# Nanobody substitutions against a Eubacteriales phosphoesterase

The target is a phosphoesterase from Eubacteriales, possibly one domain of a larger protein, and the binder is a 123-residue nanobody (VHH).

Target sequence: MDGSQIYCVHDRGVEGGIMMKLIVFSDSHRRNSSDMLVIIDEEKPDAVLHLGDVVDDADDIRSVYPDLKVYNVRGNNDYGWRAQDVQDNLIVCAGQVKLFLTHGHLYGVRRNTKALAAAARRHDCQMALYGHTHEAEIDRDGGILIANPGSISLPYVAAPPSYLRLVIEETDIQPEIIYLDQKR

Starting nanobody: EVQLVESGGGVVQPGRSLRLSCAASGFTDTSYLDHWVRQAPGKGLEWIGNINSNGILLYNPSLKSLVTISRDDSTNTLYLQMNSLRAEDTAIYYCARRVRDPNEPEDTMELYWGKGTLVTVSS

The two are predicted to dock like this:
Amino acid sequence: MDGSQIYCVHDRGVEGGIMMKLIVFSDSHRRNSSDMLVIIDEEKPDAVLHLGDVVDDADDIRSVYPDLKVYNVRGNNDYGWRAQDVQDNLIVCAGQVKLFLTHGHLYGVRRNTKALAAAARRHDCQMALYGHTHEAEIDRDGGILIANPGSISLPYVAAPPSYLRLVIEETDIQPEIIYLDQKR
Amino acid sequence: EVQLVESGGGVVQPGRSLRLSCAASGFTDTSYLDHWVRQAPGKGLEWIGNINSNGILLYNPSLKSLVTISRDDSTNTLYLQMNSLRAEDTAIYYCARRVRDPNEPEDTMELYWGKGTLVTVSS
């Protein structure tokens, strides 16, 4: 009935396996692919999440890192054959938490995040991740953690490009917005 | 009619502190995001940070140790506290409010800017 698919991240890196690192990008818009690749190389995440706009950029990551788990959703600028098999929403399990992934355009996130939080709650998720606005944000709606990584390429209001780092230890989610260093 | 008015700018000596204010009036929205942005002479805009309507803060990491953003909801006033000012902090400082208009199409958000306040750090 519900079209959201569930994927679980397996910890392959750290001995003991209780901590997972996820890197979340959004709104790359066919730009700054090299920055995303450098970030992945430096961060060495267990998985990468890409929140759409655009699917092609997630495919570029897969082509350079064929063994890396990359999960992505369709944004409002994702159409045509390449996007036909990409879901609008995903649920990603990491540690003992579930993350609701969406671009956000279908949940009115430019208005507010109430519909997004309701969807995450309906799917028993502890966190919702969205993009679309190009503005990084971390917020809460009741028990739901809600975050936007910002745009890795086209940030709004003169902010630096950004991404989200998630460190997950069992049920604990530690989100952090990471801004790229501006070369003057 | 909505309005943002910055104040508190002026000439200060290096090493001193300064607090800027941004008075917001006429806004009826309860979901908004308030920003501080600056523009040094001959430079582009530099984002300082923001505070959302729930009080959650984000800062430009290059400025995080130098500034503190706060808001007094009872007076609808946004503040920027700056410490240990240096000549490179000379700029026009703007506040901006992003509101989400419930009556507009989904793809629109409104961003309102103040006119700015000049801070000059000079001996």

The site on the target includes a basic helical stretch at R110 and R111, an acidic run of E135, E137 and D139, and a largely nonpolar loop from Y156 to P160, with strand residues I177 and Y179 also contributing.

All structures and binding outcomes here are computational estimates, and none has been measured. Numbering is sequential along each chain and follows no antibody scheme. Each trial makes one substitution in the baseline, the best nanobody so far.

## 1. E106I

In the starting design, E106 of CDR3 only grazes target R110 and R111. With isoleucine there, computed binding is about the same, and the baseline stays. I106 makes no lasting contact, which suggests that the glutamate's charge contributes little despite the nearby arginines.

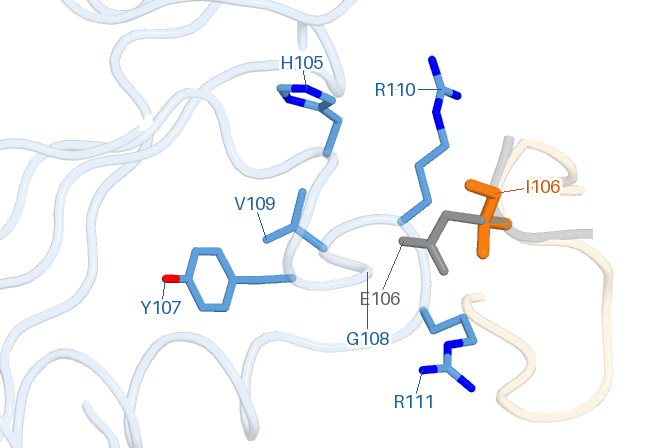
E106I beside target H105 and Y107 to R111, with the old side chain gray, the new one orange and target residues blue. Each close-up shows one of several predicted models, with close polar atoms joined by dashes; the text follows the consensus of the predictions, so the two can differ.

## 2. E104S

CDR3 residue E104, which has no consistent contact with the target, becomes serine. The predicted gain is large, and E104S enters the baseline. The backbone of S104 hydrogen-bonds to target R111. Since this is a main-chain bond, the small side chain probably helps by letting the loop settle against the helix.

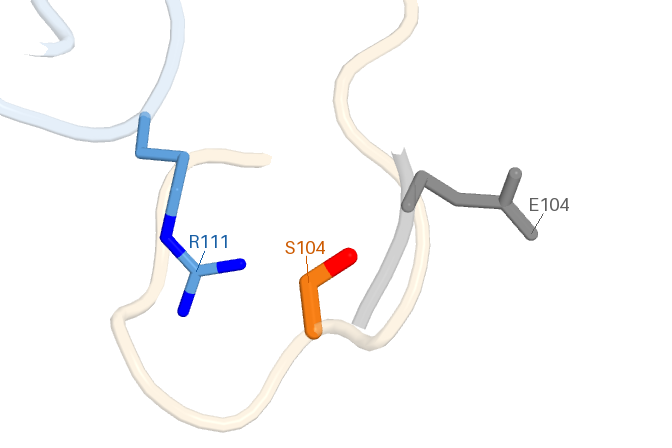
E104S and target R111, with the old binder laid onto the new pose.

## 3. S104W

Tryptophan replaces S104, whose backbone bonds to target R111. Computed binding goes down, so serine is kept. W104 rests against target H105 instead, and binder R100 gains a hydrogen bond to the backbone of target V109. The bulky ring may draw the loop away from a more useful contact with R111.

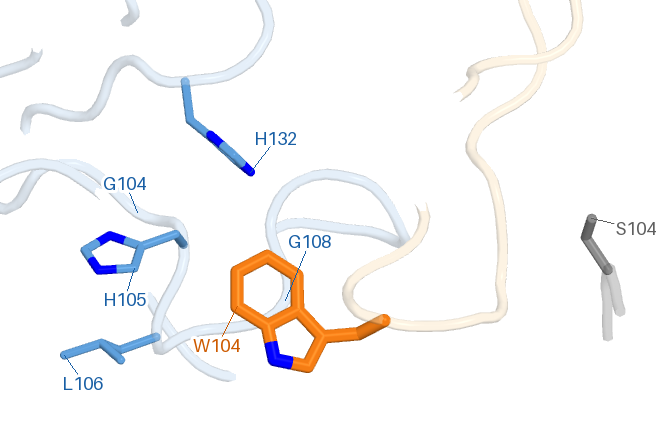
S104W near target G104, H105, L106, G108 and H132, with the old binder laid onto the new pose.

## 4. E110D

E110 in CDR3 brushes target Y156, and aspartate keeps its charge on a shorter side chain. The substitution is expected to reduce affinity and is dropped. D110 has no regular target contact, and binder M109 loses its packing against Y156, although binder H35 gains a hydrogen bond to target E135. The cost may therefore come through the neighboring methionine.

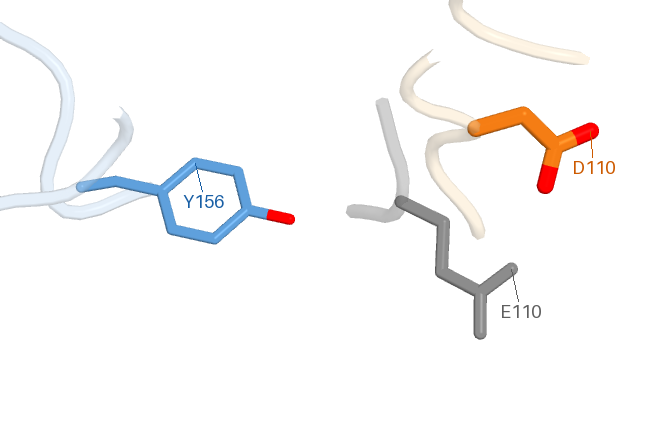
E110D beside target Y156.

## 5. P102Q

Glutamine takes the place of P102, a CDR3 residue in faint contact with target R111 and N112. By the model, this variant is less likely to bind, and proline stays. The Q102 backbone hydrogen-bonds to R111 and binder H35 bonds to target E135, but binder D107 comes away from target R110. Proline's restraint on the loop may be worth more than the added bonds.

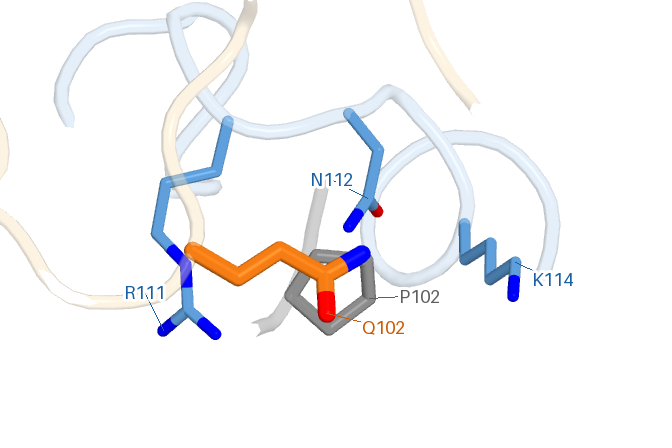
P102Q with target R111, N112 and K114.

## 6. L33A

L33 in CDR1, which lies against target E135, is trimmed to alanine. Computed binding goes up, and L33A is carried forward. A33 hardly reaches E135, but other binder residues gain: H35 hydrogen-bonds to target E135, R98 forms a salt bridge with target E137, and R100 bonds to the backbone of target V109. Leucine, with no polar group to offer these acids, may have hindered the network around them.

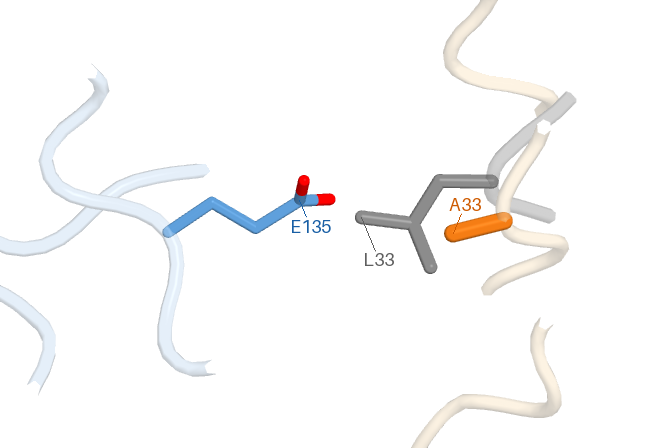
L33A beside target E135.

## 7. A33K

A33, at the edge of contact with target E135, becomes lysine. The result is a predicted loss, and alanine remains. K33 forms salt bridges with target E135 and E137 and bonds to the backbone of target A136. However, binder R98 loses its bridge to E137, binder R100 loses its hydrogen bond to target Y130, and binder N52 switches from the backbone of target I138 to E137. Lysine seems to compete for acids that already have partners.

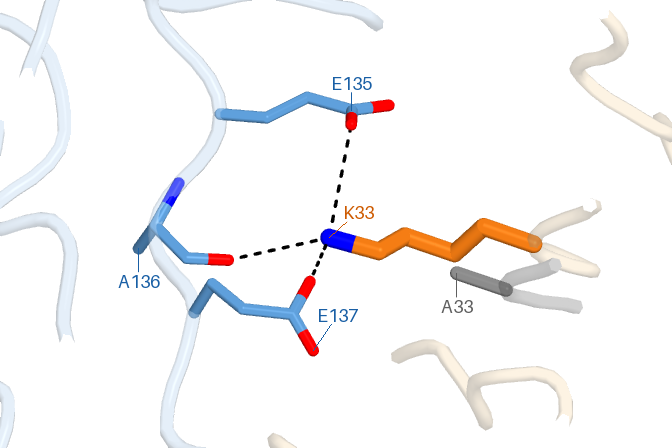
A33K with target E135, A136 and E137.

## 8. R100D

R100 in CDR3 forms a salt bridge with target E137, hydrogen-bonds to target Y130 and the V109 backbone, and lies along target R110 to N112. Aspartate reverses its charge. Computed binding falls sharply, so arginine is retained. The variant cannot be placed reliably on the target. Aspartate is probably too short to span these partners, and E137 would tend to repel it.

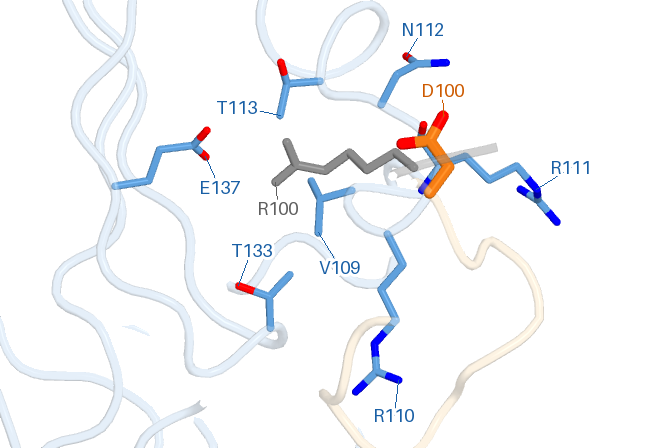
R100D near target V109 to T113, T133 and E137, with the variant laid onto the earlier design's pose.

## 9. R98W

Tryptophan replaces R98, the CDR3 arginine that pairs with target E135 and E137 and leans on target Y156. This is expected to reduce affinity greatly, and the baseline is unchanged. No dependable binding arrangement emerges. A likely cause is that the rigid, neutral ring leaves the acids without the arginine's countercharge.

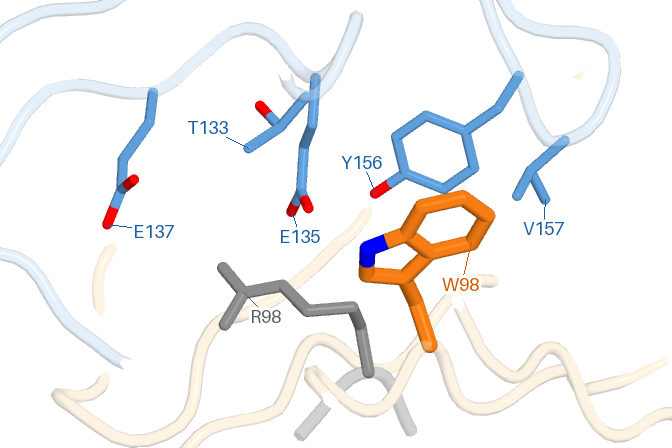
R98W among target T133, E135, E137, Y156 and V157.

## 10. R98F

The same R98, bridging target E135 and E137 next to Y156, becomes phenylalanine. The predicted loss is large, and R98 stays. Here too the binder's placement is uncertain. That both ring sizes fare so poorly suggests that aromatic packing cannot stand in for arginine's charge and hydrogen bonding.

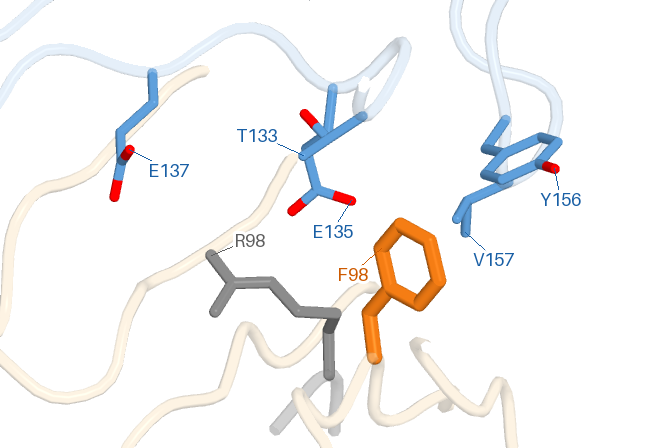
R98F among target T133, E135, E137, Y156 and V157.

## 11. A33Y

Tyrosine is tried at A33, which only skims target E135. Computed binding holds roughly level, so the baseline keeps alanine. Y33 lies against target E135 and E137 and hydrogen-bonds to the latter. Binder L45, N50 and R98 gain contacts with target A158, E135 and T133, respectively, while binder N52 and I56 lose target I138 and R98 loses its bridge to E137. These changes appear to cancel, so small size alone does not explain alanine's advantage over leucine.

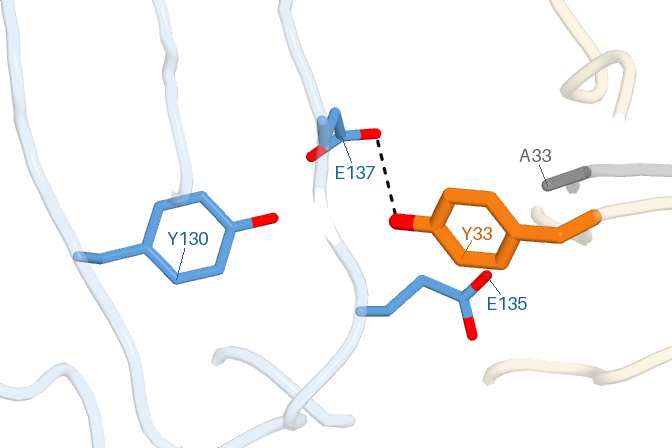
A33Y with target Y130, E135 and E137.

## 12. M109L

M109 in CDR3 nestles against target R110, T133 and Y156. Changing it to leucine makes the nanobody less likely to bind, by the model, and methionine is kept. L109 still meets R110 and T133 but misses Y156, and binder W113 loses contact with target V157. The branched leucine probably lacks the reach and flexibility to cover this surface.

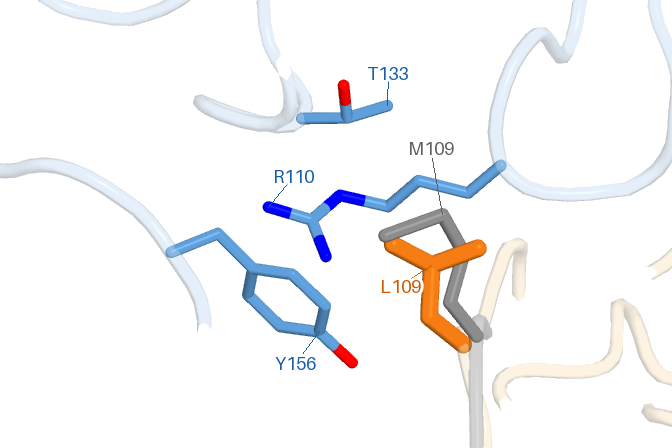
M109L with target R110, T133 and Y156.

## 13. D29S

D29 in CDR1 has no persistent target contact and is changed to serine. The substitution is expected to enhance affinity, and it joins the baseline. S29 does not engage the target either, so the contacts do not explain the result. An effect on CDR1 shape or overall charge is possible.

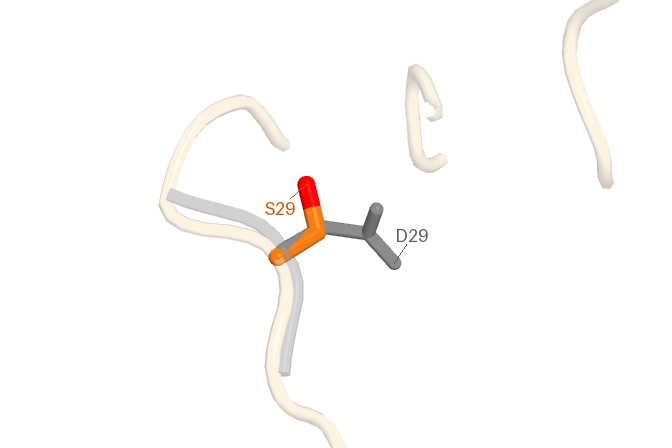
D29S, with no target residue close enough to be drawn.

## 14. L111F

Phenylalanine replaces L111, a CDR3 residue resting on target V157. Computed binding drops steeply, and leucine remains. F111 touches both target Y156 and V157, but binder R98 no longer lies against Y156. The larger ring may crowd that arginine, whose position appears sensitive in trials 9 and 10.

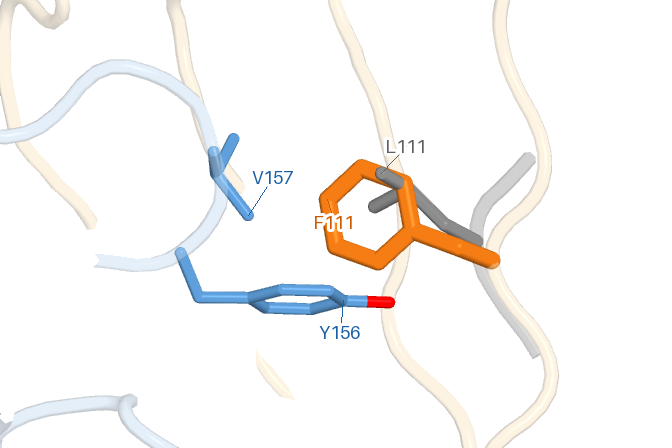
L111F beside target Y156 and V157.

## 15. N52D

N52 in CDR2 hydrogen-bonds to target D139 and the backbone of target I138. Aspartate has nearly the same shape but carries a negative charge. By the model, the variant is far less likely to bind, and it is set aside. D52 sits close to target E137 and D139, so charge repulsion and the loss of the amide's hydrogen-bond donor are the likely causes.

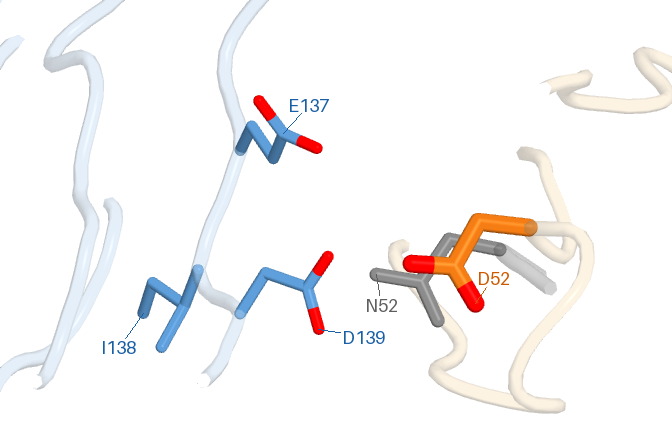
N52D with target E137, I138 and D139.

## 16. E106I

The substitution from trial 1 is made in the current baseline, where the E106 backbone hydrogen-bonds to target R111. It brings a predicted gain and is kept. I106 makes only glancing contact with R111, so the contacts offer no clear explanation. The intervening substitutions, perhaps nearby E104S, may have changed what the loop prefers here.

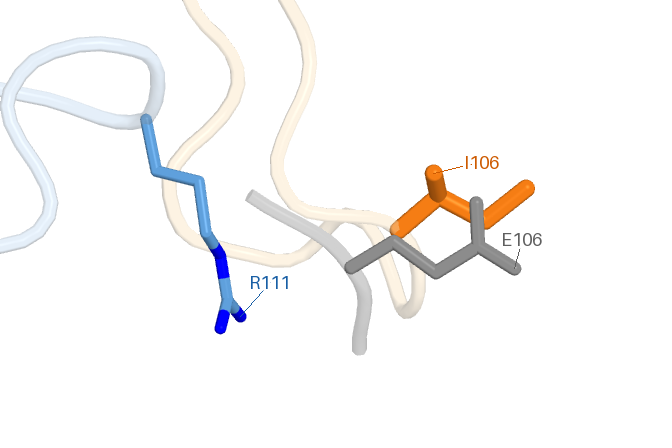
E106I beside target R111.

## 17. D101N

D101 in CDR3, in light contact with target R111, becomes asparagine. Computed binding is essentially unchanged, and the baseline keeps aspartate. N101 touches R111 just as lightly, suggesting that the charge matters little at this position.

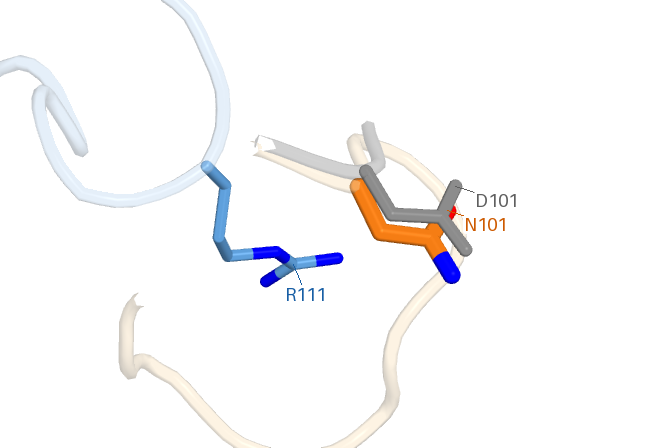
D101N beside target R111.

## The final design and what the target favors

The best design carries D29S, L33A, E104S and E106I. By the model, it is far more likely to bind than the start, and its interface is predicted with confidence.

Final nanobody: EVQLVESGGGVVQPGRSLRLSCAASGFTSTSYADHWVRQAPGKGLEWIGNINSNGILLYNPSLKSLVTISRDDSTNTLYLQMNSLRAEDTAIYYCARRVRDPNSPIDTMELYWGKGTLVTVSS

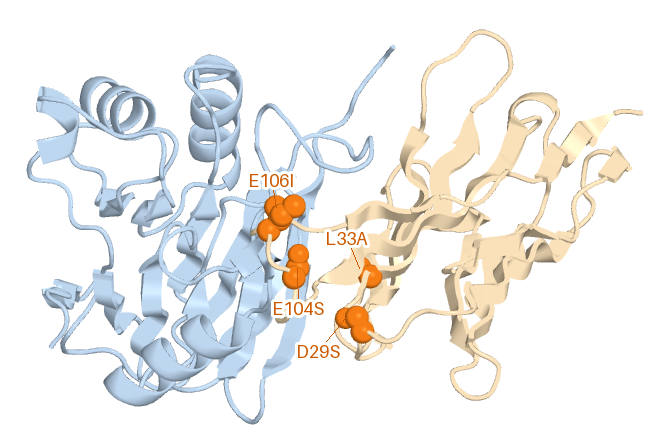
The whole final complex, with the target pale blue, the binder pale orange and side chains that differ from the start as orange spheres.

At the target's acidic run, the predictions favor arginines and neutral hydrogen-bond donors. Binder R98 pairs with target E135 and E137, and R100 links E137 to the helical stretch. Binder H35 bonds to target E135, while N52 and N54 bond to target D139. Alanine suits binder position 33, and tyrosine does about as well.

The target's nonpolar surface appears to call for closely fitted hydrophobic side chains. Binder M109 reaches target Y156, L111 and W113 cover target V157, and framework residues W47, N60 and P61 together meet target A158 to P160 and Y179. Binder I56 and L58 add packing at target I138 and I177. Of these, only positions 109 and 111 are varied here. Near target R111, the predictions favor backbone hydrogen bonds from binder P102 and S104, with no evident need for acidic side chains at 101, 104 or 106.

The predictions argue against an acid at binder position 52 or 100, an aromatic ring at 98, 104 or 111, and lysine at 33. They also disfavor exchanging P102 for glutamine or shortening the reach of M109 or E110. A new contact can accompany a predicted loss, so each substitution is best judged together with what its neighbors give up.